# A nanobody against an excisionase-family DNA-binding protein

The target is an excisionase-family DNA-binding domain protein from Caldicellulosiruptor. The site takes in two helical surfaces, a short loop and the C-terminal strand.

Target sequence: MEIINLQKQREKIKRATYSIEEVAKLLGVSYKLASKLVHSKGFPKIQIGRRILIPKDLFWEWLKNNPEIKI

Starting nanobody: QVQLQESGGGLVQAGGSLRLSCAASGRSLSNYNMGWFRQAPGKEREFVATVTASGSFTVYADFVKGRFTLSRDNAKNMVYLQMNSLKPEDTAVYYCGAVRVGYGFDIDSEENYWGQGTQVTVSS

Predicted starting complex, target first:
Amino acid sequence: MEIINLQKQREKIKRATYSIEEVAKLLGVSYKLASKLVHSKGFPKIQIGRRILIPKDLFWEWLKNNPEIKI
Amino acid sequence: QVQLQESGGGLVQAGGSLRLSCAASGRSLSNYNMGWFRQAPGKEREFVATVTASGSFTVYADFVKGRFTLSRDNAKNMVYLQMNSLKPEDTAVYYCGAVRVGYGFDIDSEENYWGQGTQVTVSS
Repeated sequence: MEIINLQKQREKIKRATYSIEEVAKLLGVSYKLASKLVHSKGFPKIQIGRRILIPKDLFWEWLKNNPEIKI
Repeated sequence: QVQLQESGGGLVQAGGSLRLSCAASGRSLSNYNMGWFRQAPGKEREFVATVTASGSFTVYADFVKGRFTLSRDNAKNMVYLQMNSLKPEDTAVYYCGAVRVGYGFDIDSEENYWGQGTQVTVSS
């Protein structure tokens, strides 16, 4: 029961967030450039352990307010 | 499967302008994120700008500082880089690149398509 609940919670997080690699692919940039963007001030991110995750809804909202990105 | 051909390069004096074009054939660009990269002699290829397949979001390298404008015309299968206020340090071979949505330029190199490049030379 506890193992199954943890799996469901992890799956929910995966559906709700992008990785840096996924951001790179969505923007059509390299991983290095996407990482630079994600680590910049004011970019929506959360840290879970050693991972940086990007909430999908906050990412798209940020993009709408920043249609020309400078990195 | 996607073939890219750049044009519009040449010799221009500092402060001048050039417009680079990238014509695609083989497939529609509508499912591709498109970009411009450049390489000066003895240096690694450098990111200049990309635009998403929809055309809604554009990313520029910091050194661009509003001097270049990237646009795309999916109906004509064309991508353009308008370069204004050119500086001698902009001298390089400029490459048009394409990557299918869902893939990354340096992540999935086998899904990247590149043109042959067009030389831009900016004299002082």

Numbering is sequential along each chain, with no antibody scheme applied. Every structure and outcome here comes from prediction, and no binding has been measured.

At the start, the nanobody's CDR2 and adjoining framework pair with target Pro67 to Ile71, while CDR3 lies over target Lys25 to Tyr31. Each trial alters the parent sequence, meaning the best design so far.

## CDR3 and the Lys25 helix

Trial 1 is F105W+D108P. Binder Phe105 rests on target Gly28, and Asp108 forms a salt bridge with target Lys25. Once this variant is adopted, the binder is predicted to bind far more loosely. No reliable pose emerges. Proline gives up the charge and tryptophan needs more room, so either could be responsible.

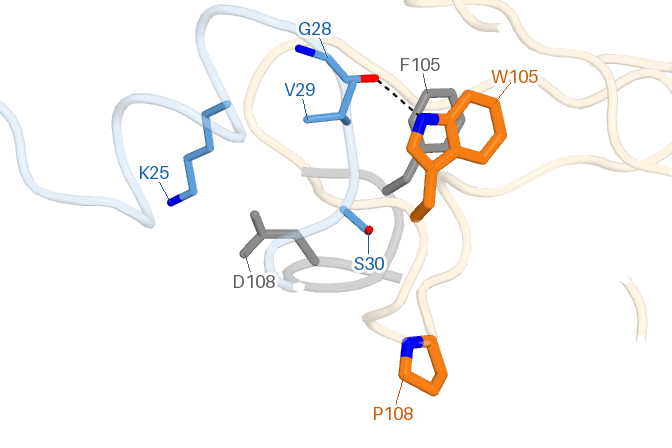
F105W+D108P near target Lys25 and Gly28, with old side chains gray, new ones orange and target residues blue. Only one of the repeated predictions is pictured each time, with dashes for its possible hydrogen bonds; the discussion ignores those that don't recur across predictions.

Trial 2 is Y103N+D106E+I107F. Tyr103 grazes target Lys25, Asp106 meets target Ser30 and hydrogen-bonds to the Tyr31 backbone, and Ile107 contacts target Glu21, Lys25 and Tyr31. With these substitutions, the predicted hold loosens sharply. The binder's placement becomes uncertain, perhaps because two larger side chains crowd the helices.

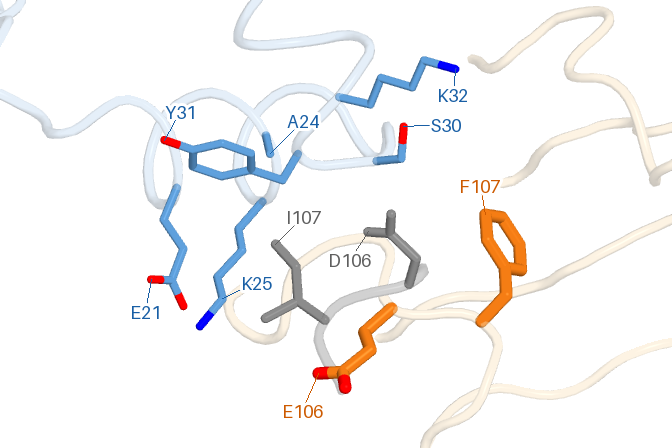
D106E and I107F, laid onto the parent pose, beside target Lys25, Ser30 and Tyr31.

## CDR2 and the C-terminal strand

Trial 3 is T50Q+V59Y. Thr50 sits against target Gly28 and Val29, and Val59 against target Val29, Ile69 and Ile71. Introduce the pair and you get a steep decline in predicted binding. There is no trustworthy complex to inspect, but both replacements plausibly overfill the space around target Val29.

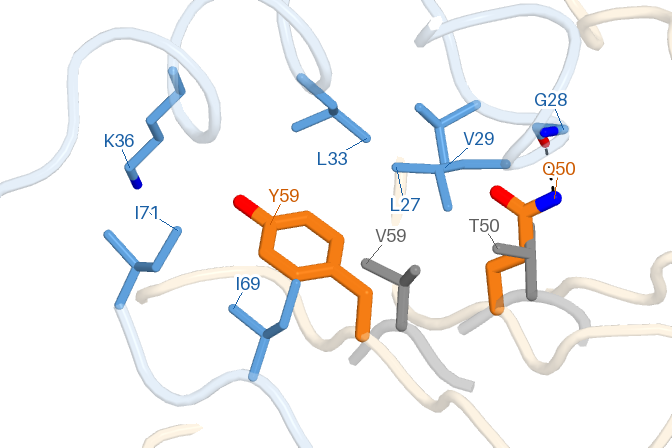
T50Q+V59Y with target Val29, Ile69 and Ile71.

Trial 4 is N33H+F57N+V59G. Asn33, in CDR1, touches target Gly28 and hydrogen-bonds to the Lys25 backbone. Phe57 lies on target Trp60 and Leu63, and Val59 occupies its aliphatic cluster. The variant is predicted to bind much more loosely, with no settled pose. Stripping two hydrophobic contacts is a likely cause, though the histidine may contribute.

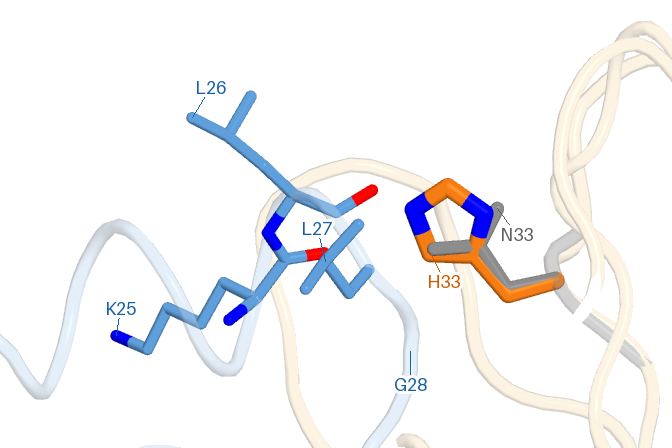
N33H, laid onto the parent pose, beside target Lys25 and Gly28.

Trial 5 is T58K. Thr58 makes main-chain hydrogen bonds with target Pro67 and Ile69. With T58K, the modelled hold tightens, and this becomes the parent sequence. Lysine keeps those bonds and adds contact with target Glu68, where a positive charge is probably welcome, although no salt bridge appears. The gain comes despite Asn33 and Asp106 losing their hydrogen bonds to the target backbone.

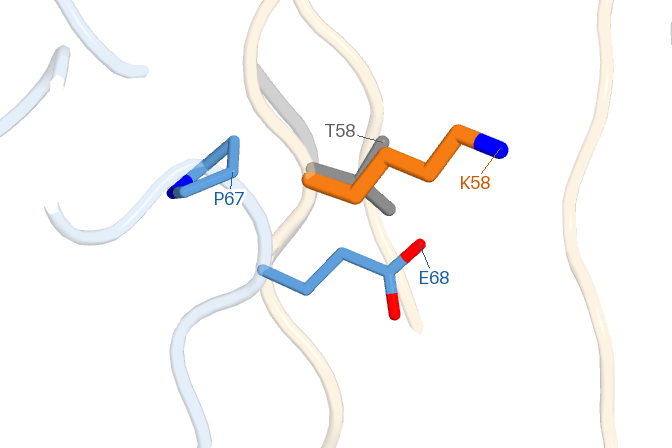
T58K beside target Pro67 and Glu68.

## CDR3 over Gly28

Trial 6 is Y103F+F105R. Tyr103 only brushes target Lys25 and Gly28, while Phe105 covers Gly28. Introduce both and you get a large drop in predicted binding. The model cannot place the binder with confidence. Glycine leaves backbone exposed for a flat ring to lie on, and a flexible, charged arginine may be a poor replacement.

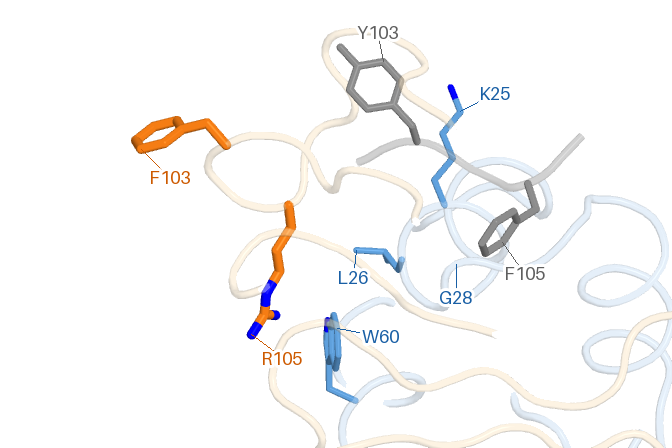
Y103F+F105R, laid onto the parent pose, near target Lys25 and Gly28.

Trial 7 takes the same lightly engaged Tyr103 alone, as Y103D. Once it is adopted, the binder is expected to bind more loosely. The pose is again uncertain, despite the acid introduced near target Lys25. Tyrosine's sparse contacts do not explain this; it may help shape CDR3.

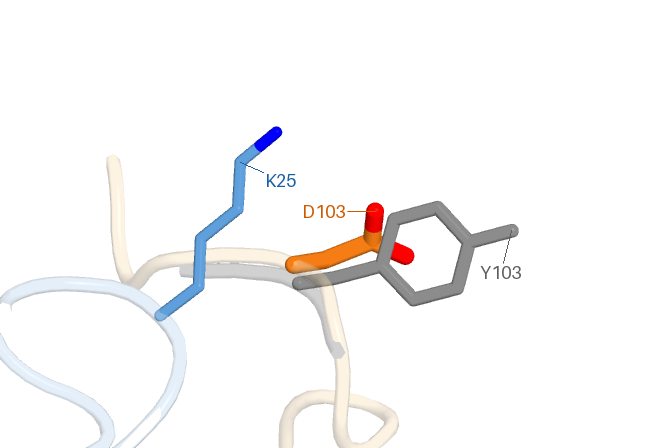
Y103D beside target Lys25.

## The Trp60 patch and the flanking loops

Trial 8 is F57Y+G102K+Y103R. Phe57 now contacts target Trp60, Leu63 and Pro67, while Gly102 and Tyr103 skim target Lys25. With this set, the predicted hold loosens greatly. No convincing pose remains. Two new positive charges near a lysine seem likelier culprits than one added hydroxyl.

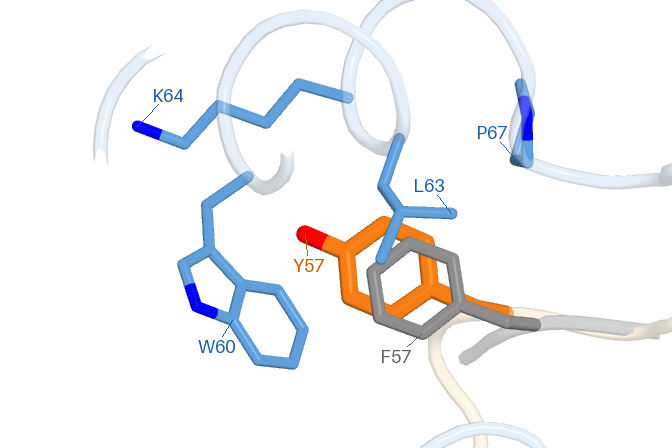
F57Y against target Trp60, Leu63 and Pro67.

Trial 9 is F57L+D106S, changing the same ring along with Asp106, which now just reaches target Ser30. What you get is a major decline in predicted binding. The complex is unresolved. Leucine may cover the Trp60 patch less well than a ring, but its effect cannot be separated from the serine's.

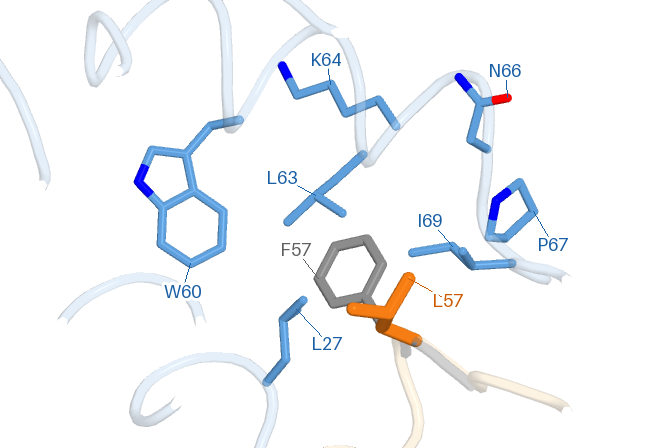
F57L among target Trp60, Leu63 and Pro67.

Trial 10 is F57Y+V59Y, altering the contacts with both the target's Trp60 patch and its Val29, Ile69 and Ile71 cluster. The variant is predicted to bind far more loosely, and its position is undefined. Tyr59 also features in trial 3, which suggests that this cluster cannot accommodate a ring.

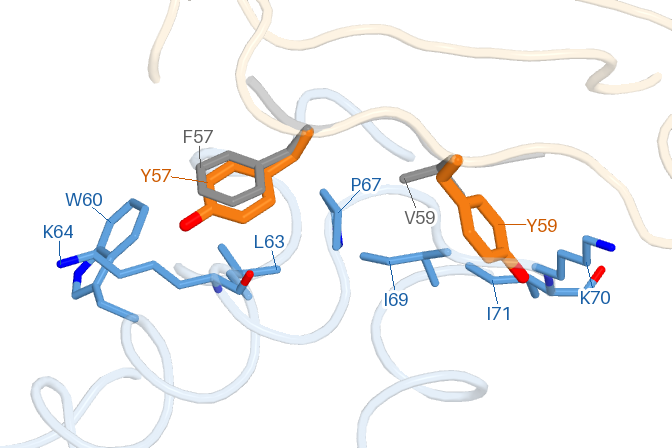
F57Y+V59Y, laid onto the parent pose, with target Trp60, Ile69 and Ile71.

Trial 11 is S56N+K58P+G104D. Ser56 grazes target Pro67, Lys58 pairs with the target backbone and touches Glu68, and Gly104 lightly meets target Lys25 and Val29. With these three, the computed hold loosens markedly. No dependable pose is found. Proline is the natural suspect, since it lacks the amide hydrogen used in strand pairing.

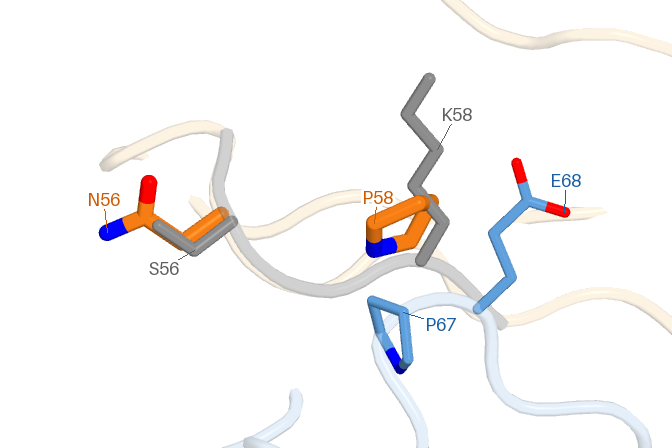
S56N and K58P beside target Pro67 and Glu68.

Trial 12 is F105N, replacing only the ring on target Gly28. Introduce it and predicted binding falls steeply. The binder no longer docks convincingly. This isolates position 105: a small amide apparently cannot replace phenylalanine's broad nonpolar face.

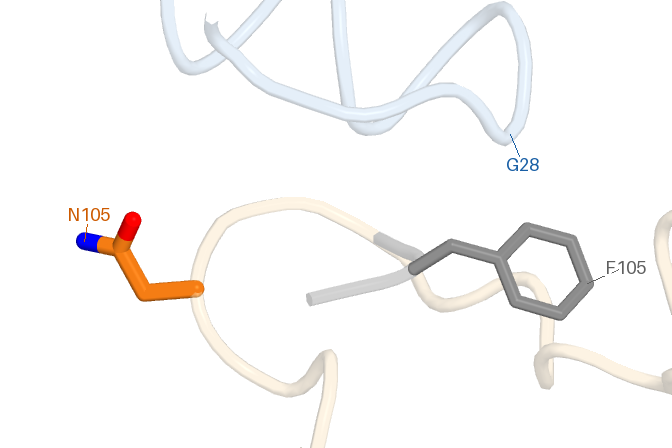
F105N, laid onto the parent pose, over target Gly28.

Trial 13 is T52W+F57L+K58Y. Thr52 contacts target Leu27, Phe57 the Trp60 patch, and Lys58 the strand at Glu68. Once these are adopted, modelled binding is much looser. The pose is unreliable. Tryptophan may crowd Leu27, while the ring at 57 and the charge at 58 also disappear, so no single cause stands out.

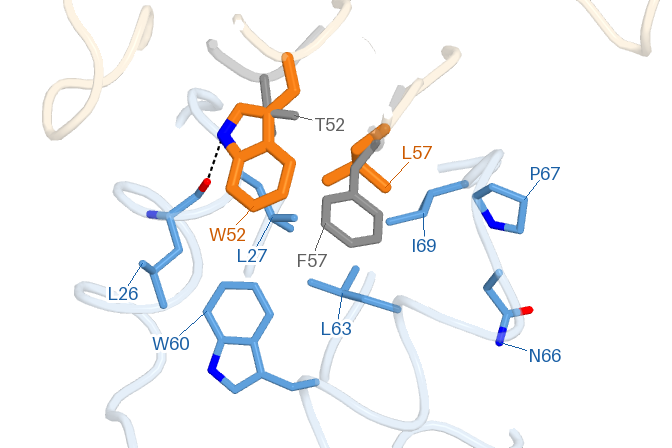
T52W and F57L with target Leu27, Trp60 and Leu63.

## Around Val29 and the strand

Trial 14 is V59I+I107V. Val59 touches target Val29, Ile69 and Ile71, and Ile107 touches target Lys25 and Tyr31. With this pair, the predicted hold tightens greatly, giving a new parent sequence.

Ile59 keeps the two isoleucines but leaves Val29, and Val107 makes no persistent contact. Binder Asn33 gains a hydrogen bond to the target Leu26 backbone, Asn33 and Phe57 both reach target Leu27, and binder Asp62 loses its main-chain bond to Ile71. The binder seems to reseat itself, but neither substitution can be credited alone.

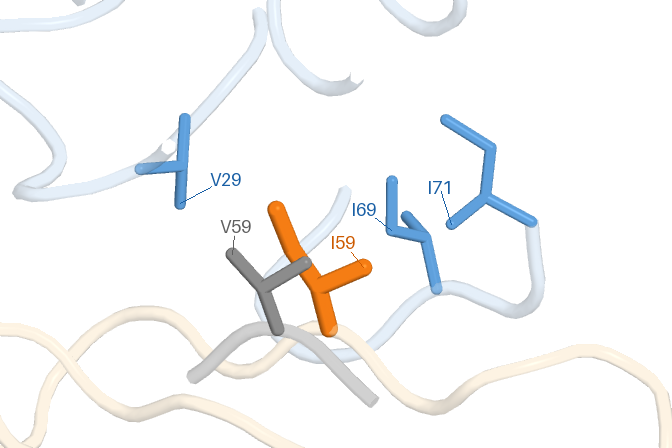
V59I with target Val29, Ile69 and Ile71.

Trial 15 is F57Y+I59V+G104D. Phe57 now spreads over target Leu27, Trp62, Leu63, Asn66, Pro67 and Ile69. Ile59 contacts target Ile69 and Ile71, and Gly104 skims target Lys25 and Val29. Introduce these and you get an improvement in predicted binding, so all three pass into the parent sequence.

Tyr57 lies on target Trp60, Leu63 and Pro67, Val59 recovers Val29, and Asp104 meets target Ala24. Binder Phe105 gains a main-chain bond to Ser30 and Lys58 regains Glu68, while Asn33 loses its Leu26 and Leu27 contacts and Thr50 leaves Val29. Closer backbone pairing by CDR3 may explain the gain. Tyr57 and Asp104 are evidently tolerated here, so their earlier setbacks probably reflect the accompanying substitutions or a different parent.

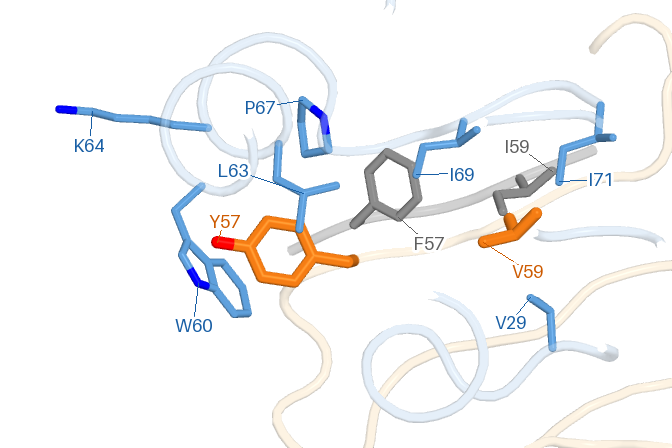
F57Y and I59V with target Val29, Trp60, Leu63 and Ile71.

Trial 16 is S56H+V59A+F105Q. Ser56 brushes target Pro67, Val59 fills the aliphatic cluster, and Phe105 covers target Gly28 and Val29 while pairing with the Val29 and Ser30 backbone. This variant is predicted to bind far more loosely. No credible pose survives, plausibly because two nonpolar contacts are weakened together.

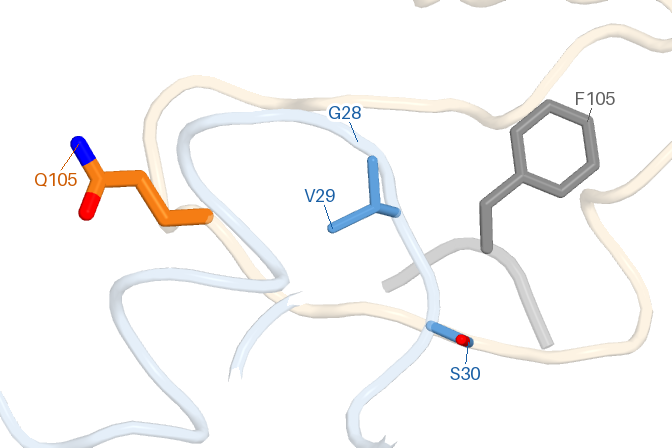
F105Q, laid onto the parent pose, beside target Gly28, Val29 and Ser30.

Trial 17 is K58M. Lys58 bonds to the target backbone at Pro67 and Ile69 and lies against Glu68. With methionine, the expected hold loosens, and lysine stays. The same contacts persist, so the likely difference is the lost positive charge beside the glutamate.

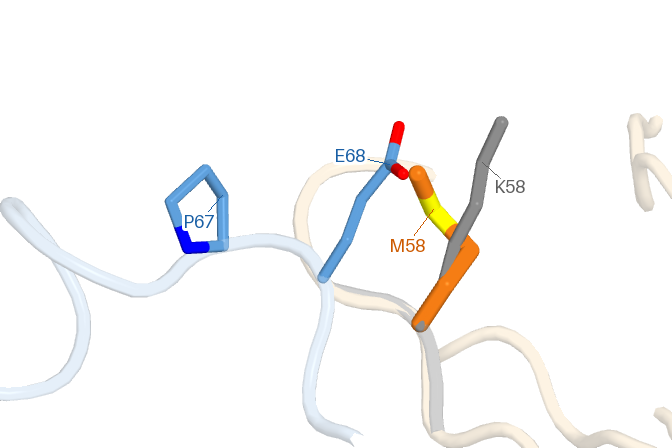
K58M beside target Pro67 and Glu68.

## What the target asks of a binder

The best design comes from trial 15 and carries F57Y+T58K+G104D+I107V. Its interface is confidently modelled, and it is predicted to bind far better than the starting nanobody.

Final sequence: QVQLQESGGGLVQAGGSLRLSCAASGRSLSNYNMGWFRQAPGKEREFVATVTASGSYKVYADFVKGRFTLSRDNAKNMVYLQMNSLKPEDTAVYYCGAVRVGYDFDVDSEENYWGQGTQVTVSS

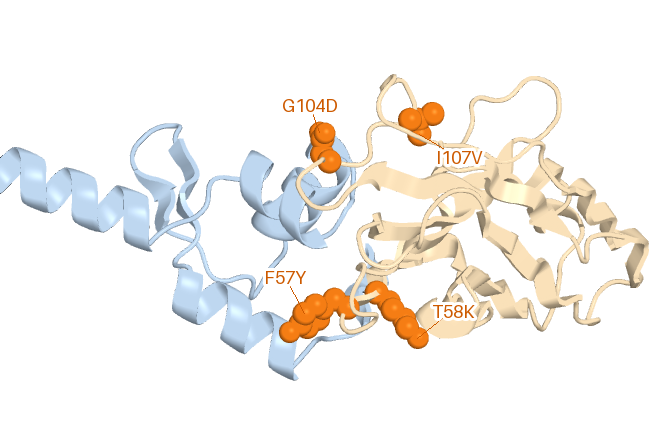
The final complex, target pale blue and binder pale orange, with side chains that differ from the start as orange spheres.

The predictions favor backbone pairing in two places: binder Lys58, Tyr60 and Asp62 along target Pro67, Ile69 and Ile71, and binder Phe105 along target Val29 and Ser30. Around these, they favor phenylalanine or tyrosine at 57 for the Trp60 patch, lysine at 58 beside Glu68, valine or isoleucine at 59 for the aliphatic cluster, and phenylalanine at 105 over Gly28. Binder Asn33, Phe47 and Thr52 add contacts with target Gly28, Leu33 and Leu27, respectively. Asp104 and Val107 belong to the best design, though neither is tested alone.

Single substitutions argue against asparagine at 105, against methionine in place of Lys58, and against aspartate at 103, slight as the tyrosine's contacts are. Combined substitutions suggest, less firmly, avoiding proline in the paired strand, a ring or a very small residue at 59, a nonaromatic residue at 57, and extra positive charge near target Lys25.